# Tuning a helical minibinder against a Mucilaginibacter response regulator

The surface this binder covers is a hydrophobic strip with a largely acidic rim. It runs along a helix near the target's N-terminus and extends onto a loop and the start of another helix near the C-terminus. The target is a response regulator from Mucilaginibacter, possibly a single domain of it, and the binder is a 66-residue minibinder.

Target sequence: MKRILVIDDDEDLLEIFSLIFKDAGYNIVTSNHSETAQQIVEIGPDLVILDIRIAGSPQNGGEICSAIKQKFRDAPIPVLLISGETNISDIAFGCGADGFIKKPFDIDSLLTEIKHYFK

Starting binder: MDFREYFEDSNGKDDDEALRRYLRMLQQYAVERKEGKADPDDFSEAFKEVKKLFRRRKARRERKRQ

Predicted starting complex, target first:
């Protein structure tokens, strides 16, 4: 069973993600605050989905992504950014994210996209 | 393939379409709530519908496996 970590400061969106990914057969862990790279090691996710607007700032999500990529250089964890911002592709490129998902997203498109990141 | 005179089992097609619509609405409500613009009851009501649709979806999967 693949584990997905979703980081978003909106508790209601986290609950939505939980319903979606549990229905699809994933183990989901949600967090409503930034997680350090060490905390992510302890969670052990196969994929991280990260809202770039944690606490109202797109810099927070990009900073977390960069920290994950730096910490896990030798055993990379895929990171997808998710946002309604029009500049999400620029942010993803700048922080080394493996991809991005625009809000609002479609459930079928989301589930199809994330499959690319699992072995 | 689906064609119009033989309507494939639509059990679940209307639910899946409703689920997509409600999930899009919930995402919009969540944005509006962060901005202080939305009625909290609108999100809660739509979220109840989404839970029902996911329960029905799971029940359909379990019937097909049996």
């Amino acid at each position: 069973m693949k584990r997905i970590l979703v980081i978003d400061d909106d508790e209601d969106l986290l609950e939505i993600f939980s319903l979606i990914f549990k229905d699809a057969g994933y183990n989901i862990v949600t967090s409503n605050h930034s997680e350090t790279a060490q905390q992510i090691v302890e969670i052990g996710p196969d994929l991280v989905i990260l809202d770039i607007r944690i606490a109202g700032s797109p810099q927070n999500g990009g900073e977390i992504c960069s920290a994950i990529k730096q910490k896990f250089r030798d055993a990379p964890i895929p990171v997808l950014l998710i946002s309604g911002e029009t500049n999400i592709s620029d942010i993803a490129f700048g922080c080394g994210a493996d991809g991005f998902i625009k809000k609002p997203f479609d459930i079928d498109s989301l589930l199809t996209e994330i499959k690319h990141y699992f072995k | 393939m689906d064609f119009r005179e033989y309507f494939e089992d639509s059990n679940g097609k209307d639910d899946d379409e409703a689920l997509r619509r409600y999930l899009r609405m919930l995402q919009q409500y969540a944005v509006e709530r962060k901005e202080g613009k939305a009625d909290p009851d609108d999100f809660s009501e739509a979220f109840k519908e989404v839970k029902k649709l996911f329960r029905r979806r799971k029940a359909r999967r379990e019937r097909k496996r049996q």

The binder's second helix sets L23, L26 and A30 against the target's I20, I16 and L13, respectively, while its Q27 hydrogen-bonds to the backbone of target F105. The third helix adds F43, F47 and F54 along the strip. Around the edge, the binder's R20, R33, K34, R57 and R61 form salt bridges with target aspartates.

All the complexes here are models, and every binding outcome is a prediction drawn from them rather than a measurement. Each mutant is built on the best design so far and compared with it.

## 1. K34M/F47Y

K34M/F47Y ranks far worse than the starting design. Binder K34 originally pairs with target D9, and binder F47 lies across target E15, I16 and L19. The mutant cannot be placed reliably, so its contacts are unknown. Losing a salt bridge or pushing a hydroxyl into the strip could each be costly.

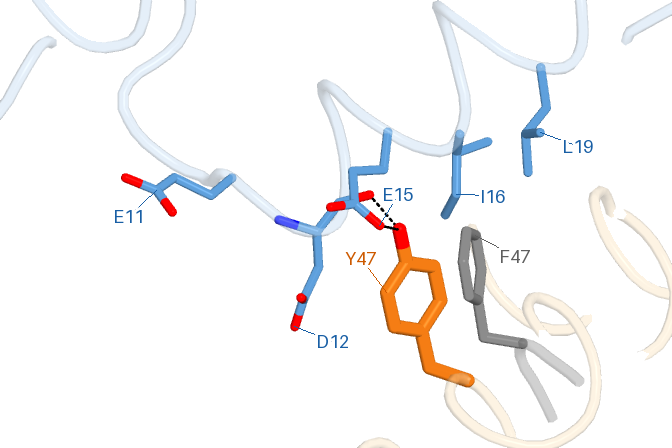
F47Y near target E15, I16 and L19, with the old side chain in gray, the new one in orange and target residues in blue. Only one of the repeated predictions is pictured each time, with dashes for its possible hydrogen bonds; only those that persist from model to model count as bonds in the text.

## 2. R24E/A30H/R57K

The predicted effect of R24E/A30H/R57K is strongly negative, and no trustworthy binding mode emerges. Binder R24 rests on target P104, A30 on target L13, and R57 pairs with target D23. A glutamate near an acidic rim, a polar ring against leucine and a shorter basic side chain are all possible liabilities.

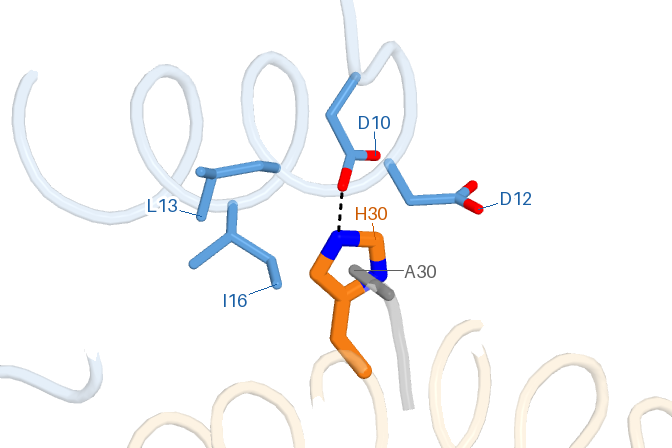
A30H with target D10, D12, L13 and I16.

## 3. L19V/F43Y/F47T

L19V/F43Y/F47T is expected to reduce affinity sharply. Binder L19 only grazes target I107, but both phenylalanines cover target I16. Making them more polar together may weaken that cover, though the modelled complex is too uncertain to show it.

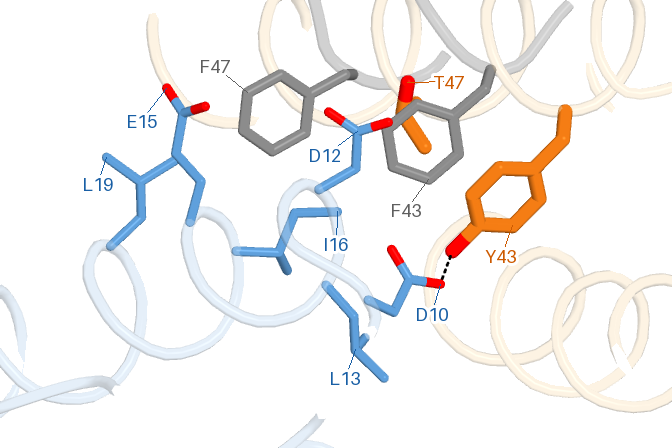
F47T and F43Y with target D12, E15, I16 and L19.

## 4. L23E/R57Y

L23E/R57Y is predicted to be very harmful, leaving the binder without a well-defined position. The first mutation puts a carboxylate where leucine meets target I20 and I107, and the second removes a positive charge that pairs with target D23. Both look like poor chemical matches.

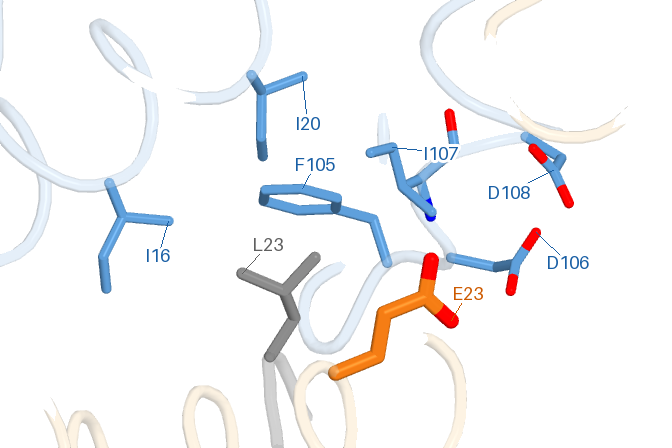
L23E, laid onto the earlier design's pose, with target I16, I20, F105 and I107.

## 5. Q27W/F43H/K51V

Q27W/F43H/K51V ranks far below the starting design, with no dependable docking. Binder Q27 fits against target P104 and F105, and a bulky indole is unlikely to reproduce its backbone hydrogen bond. Histidine also makes binder position 43 more polar beside target I16, while binder K51 has only glancing contacts to lose.

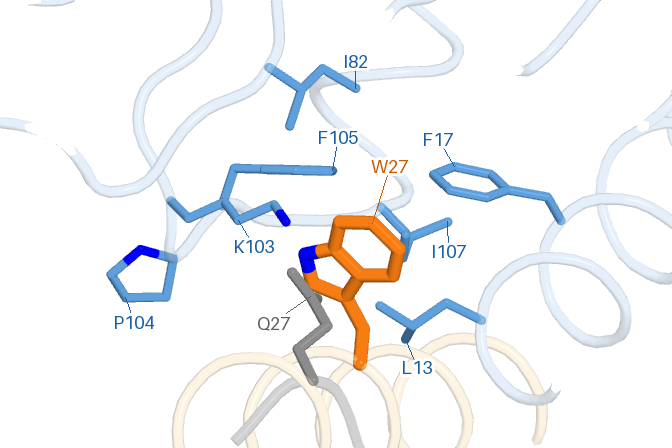
Q27W with target L13, K103, P104 and F105.

## 6. Q27T/F43I/F47M

Q27T/F43I/F47M ranks worse, and its placement is again uncertain. Threonine is probably too short to reach the backbone of target F105 as glutamine does. Both aromatic rings over target I16 go at the same time, so no single mutation can be blamed.

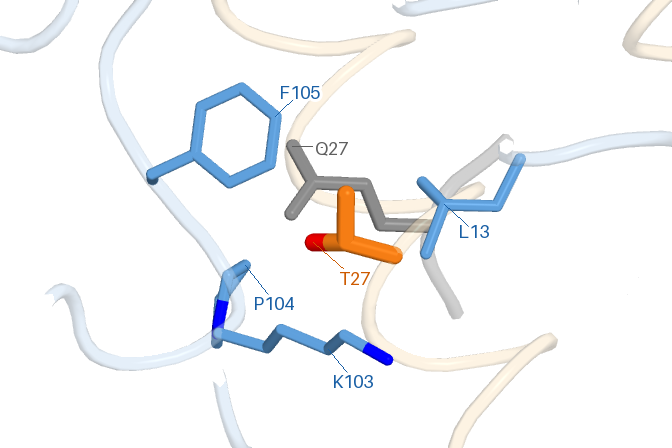
Q27T with target L13, K103, P104 and F105.

## 7. L26I/R33K/F54W

The predicted effect of L26I/R33K/F54W is negative, although each mutation is conservative. Binder L26 touches target I16, R33 pairs with target D12, and F54 nestles among target L19, I20, D23 and I107. Tryptophan may be too large for that site, but the model is too unsettled to tell.

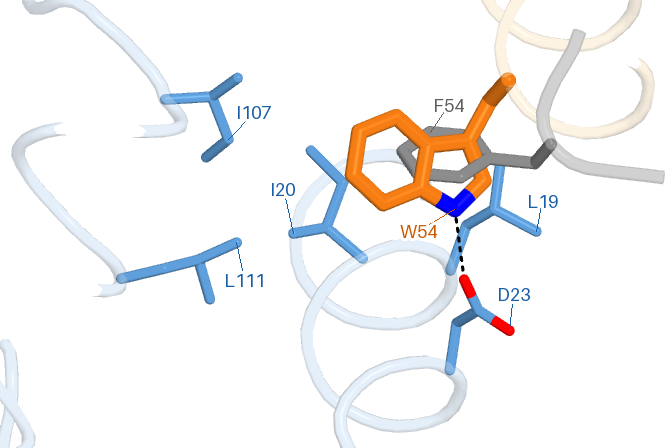
F54W with target L19, I20, D23 and I107.

## 8. R24Y

R24Y ranks about level with the starting design. Tyrosine lies against target P104 just as arginine does, and binder R20 gains a salt bridge to target D106. The proline apparently accepts either side chain, and the starting design stays in place.

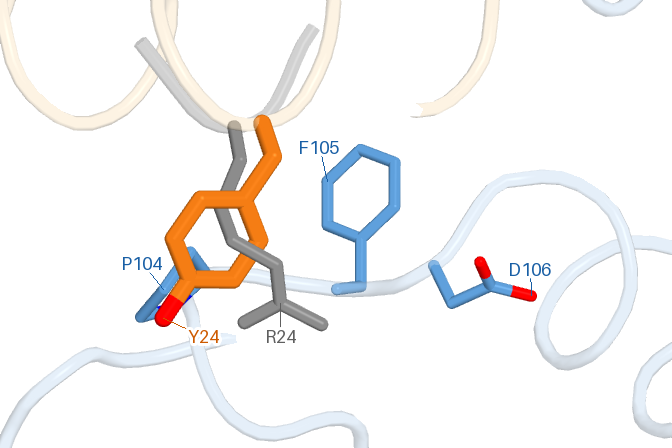
R24Y with target P104, F105 and D106.

## 9. A30L

A30L is expected to enhance affinity. Alanine touches only target L13, whereas leucine keeps that contact and reaches target D10 as well. The larger nonpolar side chain probably fills spare room at this end of the strip. This mutant becomes the best design so far.

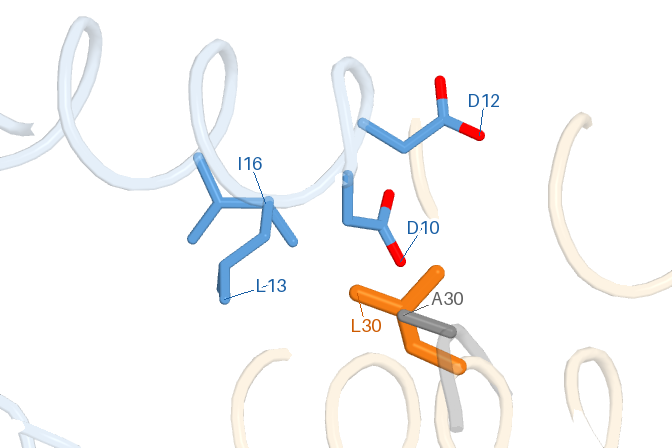
A30L with target D10, D12, L13 and I16.

## 10. L19V/L23F

L19V/L23F ranks far worse than the A30L design and yields no credible complex. A rigid ring at binder position 23 may crowd target I20 and I107, where leucine fits. Binder L19 hardly meets the target, but valine is a poorer helix former and could contribute too.

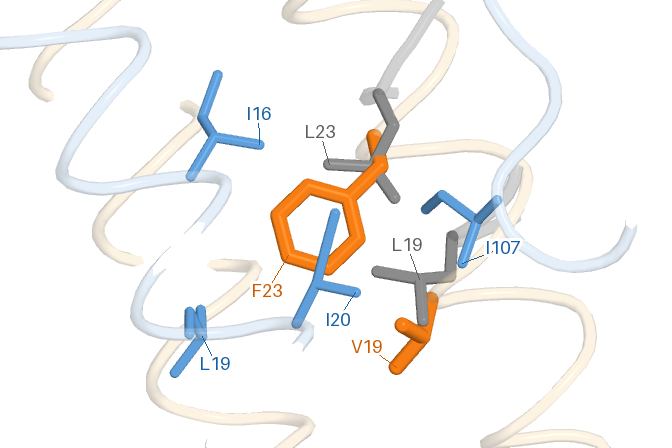
L23F and L19V with target I16, L19, I20 and I107.

## 11. K51R

K51R is predicted to make little difference. Lysine just brushes target L19, while arginine forms a salt bridge with target E15. Meanwhile binder F47 trades its contact with target L19 for one with target D12, which may offset any gain. The mutation is not kept.

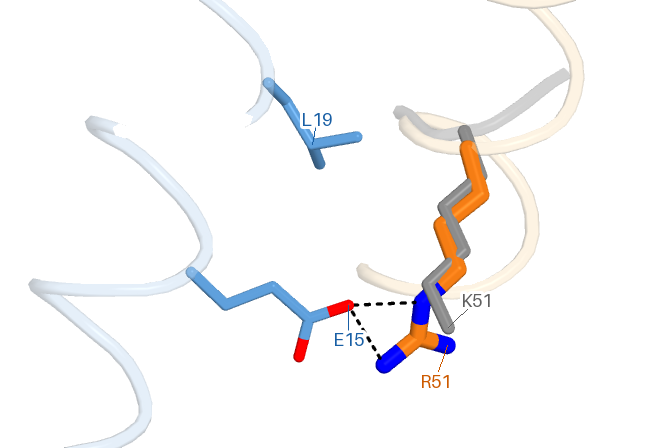
K51R with target E15 and L19.

## 12. R24M/F47M

R24M/F47M is predicted to be helpful. Binder M24 keeps the contact with target P104, while M47 retains target E15 but gives up I16 and L19. Salt bridges appear from binder R20 to target D106 and from binder K51 to target E15, and may outweigh the lost packing.

Neither mutation can take the credit alone, and both are carried forward. F47M is also part of mutant 6, which suggests that the trouble there comes from its companions or from the combination.

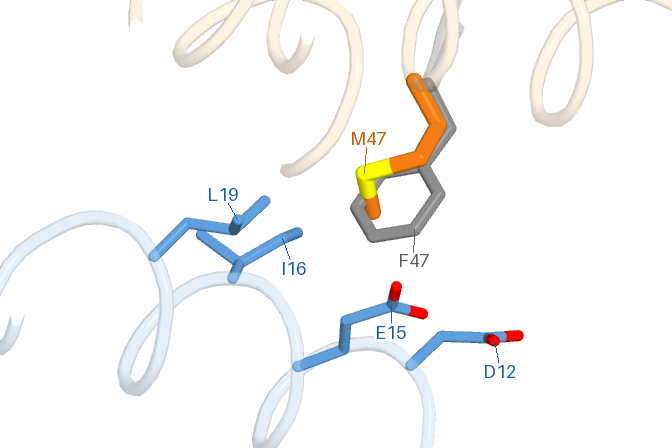
F47M with target D12, E15, I16 and L19.

## 13. Q27D/F43G/F54Y

Q27D/F43G/F54Y is expected to reduce affinity greatly, and the binder finds no convincing position. Aspartate cannot donate glutamine's hydrogen bond to the backbone of target F105. Glycine removes the side chain touching target D12 and may loosen the binder's helix, while tyrosine brings a hydroxyl into the mostly nonpolar site around target I20.

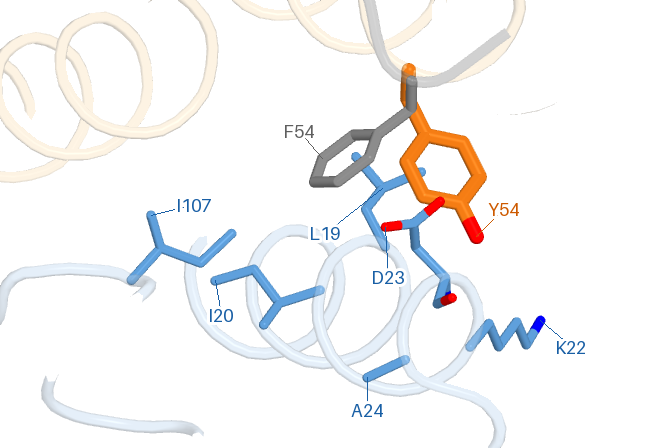
F54Y, laid onto the earlier design's pose, with target L19, I20, D23 and I107.

## 14. F43H/M47N

For F43H/M47N the predicted effect is heavily negative. Binder F43 and M47 now rest against target D12 and E15, yet polar replacements give no reliable complex. These positions may need nonpolar character to shelter the neighbouring strip or to hold the binder's helices together.

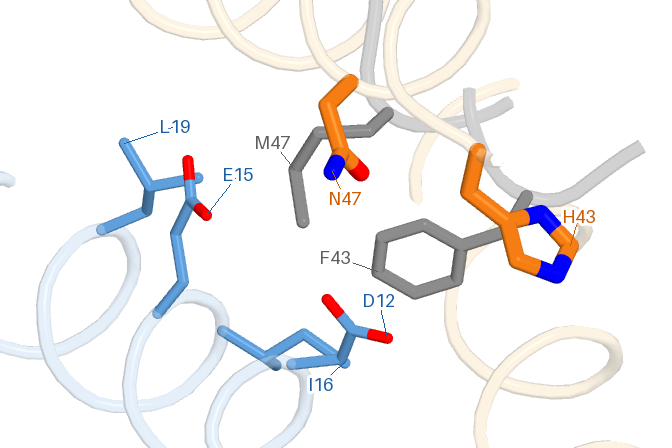
M47N and F43H with target D12, E15, I16 and L19.

## 15. M24Y/V31E/F43V

M24Y/V31E/F43V ranks better than the best design so far. Binder V31 has no steady target contact, but E31 forms a salt bridge with target K103. Binder Y24 stays on target P104, and V43 only skims target D12.

Nearby, binder M47 picks up target D12, and binder K51 settles against target E15. Less favorably, binder L30 loses target D10, and binder K34 comes close to the like-charged target R53. The new salt bridge is a plausible source of the gain, but it is not tested alone. All three mutations are kept.

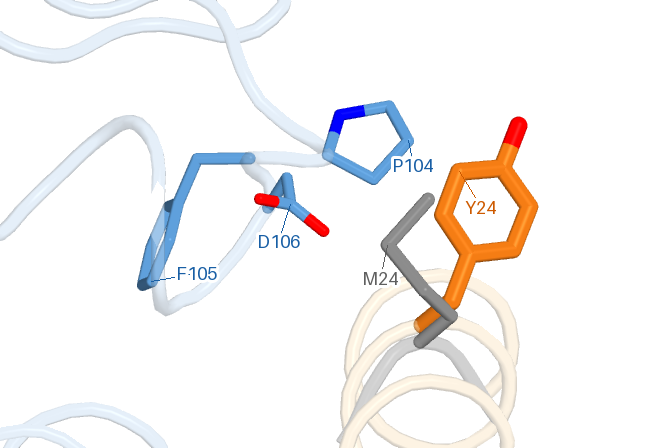
M24Y with target P104, F105 and D106.

## 16. L23V/Q28M

L23V/Q28M is predicted to be harmless, with no clear gain. Valine keeps target I107 but no longer reaches target I20, and binder F54 loses target I107 as binder L19 gains it. Binder position 28, previously without a steady contact, now touches target P104. The packing seems to be redistributed, and neither mutation is adopted.

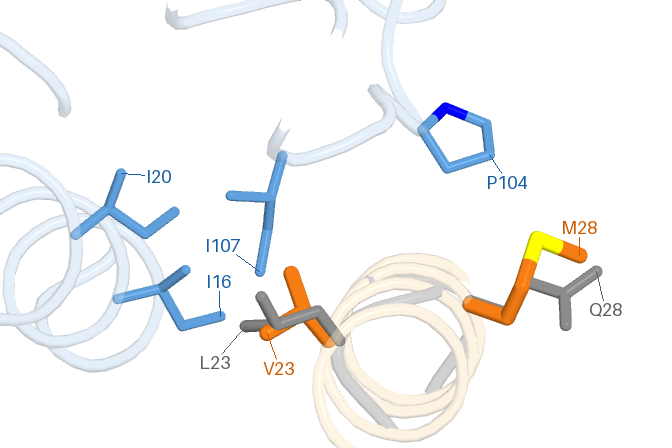
L23V and Q28M with target I16, I20, P104 and I107.

## 17. L23I/L26A

L23I/L26A ranks roughly the same as the best design so far, which stands. Isoleucine preserves the contacts with target I20 and I107, while alanine mostly withdraws from target I16. Binder R20 leans onto target D106 and I107, binder K51 loses target L19, and binder K34 moves away from target R53. These shifts may cancel, but the full leucine at position 26 appears dispensable here.

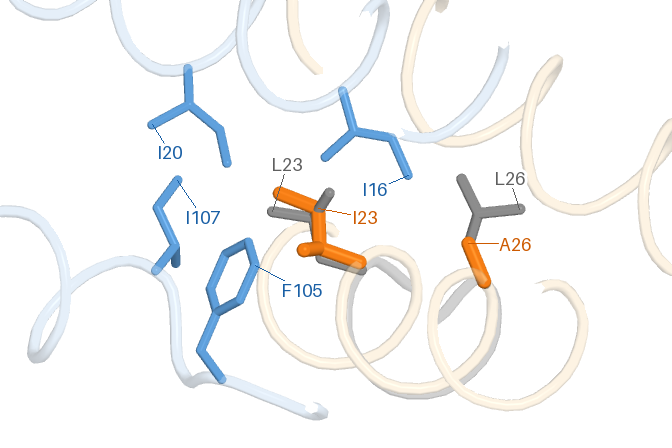
L23I and L26A with target I16, I20, F105 and I107.

## 18. Q28M

On its own, Q28M has an essentially neutral predicted effect. Methionine again reaches target P104, and binder K34 no longer sits close to target R53. The proline is already covered by binder Y24 and Q27, so further contact may add little. The mutation is left out.

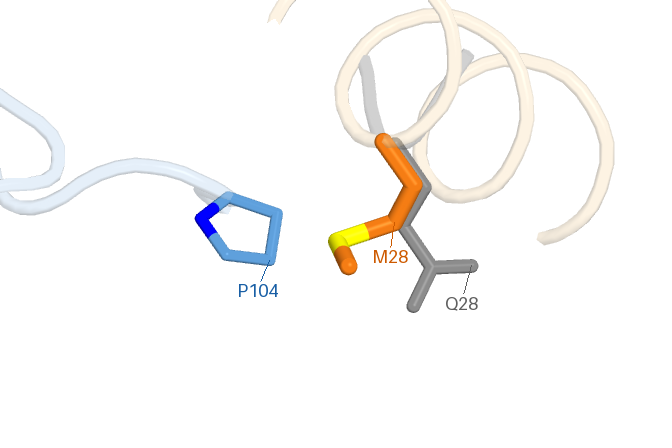
Q28M with target P104.

## 19. K51R

In this newer background, K51R is expected to leave affinity about unchanged. Lysine already pairs with target E15 and lies against E15 and L19. Arginine keeps the salt bridge without that packing, so it seems to offer nothing new, and lysine stays.

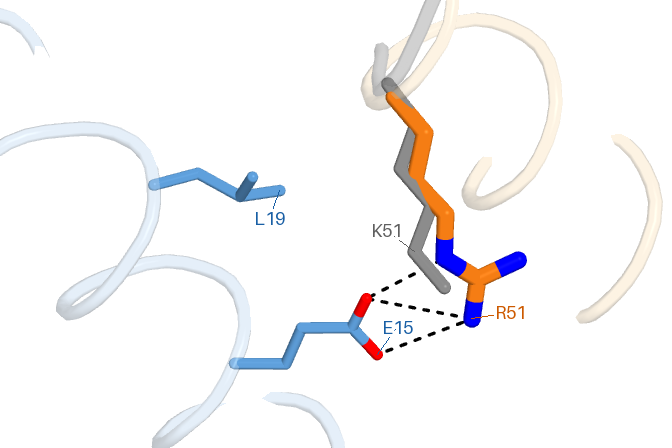
K51R with target E15 and L19.

## The best design and what this target wants

The best design overall is mutant 15, which carries R24Y/A30L/V31E/F43V/F47M relative to the start. It ranks far better than the starting design, and its interface is predicted with confidence.

Final binder: MDFREYFEDSNGKDDDEALRRYLYMLQQYLEERKEGKADPDDVSEAMKEVKKLFRRRKARRERKRQ

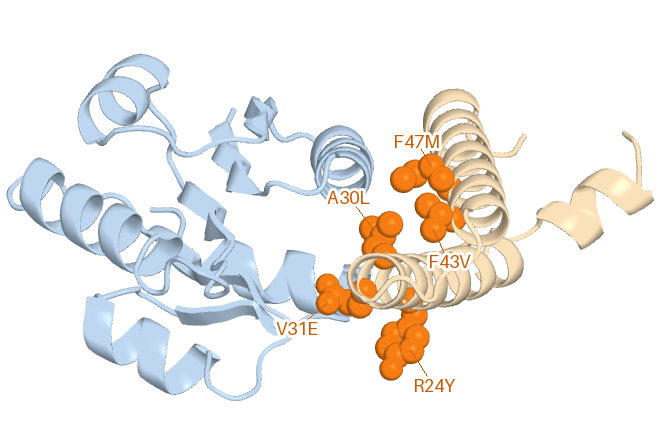
The final complex, with the target in pale blue, the binder in pale orange and side chains that differ from the start as orange spheres.

The predictions favor well-sized nonpolar side chains along the strip. Leucine at binder position 30, against target L13, is the one gain traced to a single mutation. Binder position 23 suits leucine, isoleucine or valine beside target I107, and position 26 tolerates alanine as well as leucine. Methionine at 47 and valine at 43 show that these binder positions need not be aromatic, while tyrosine, methionine or arginine at 24 can all cover target P104.

The models also favor keeping binder Q27, for its hydrogen bond to the backbone of target F105, and binder F54, among target L19, I20 and I107. Every mutant that replaces either ranks worse, though always with other mutations present.

At the rim, they favor complementary charges: binder R20 with target D106 and D108, R33 with target D10 and D12, K51 with target E15, and R57 and R61 with target D23. The target's basic K103 takes an acidic partner, binder E31. Extra contact from binder position 28 brings no predicted benefit, nor does arginine at 51.

The predictions disfavor charge or an aromatic ring at binder position 23, polar side chains at 43 and 47, and larger rings at 54. These warnings come from combined mutations whose complexes are uncertain, so they are inferences rather than isolated effects.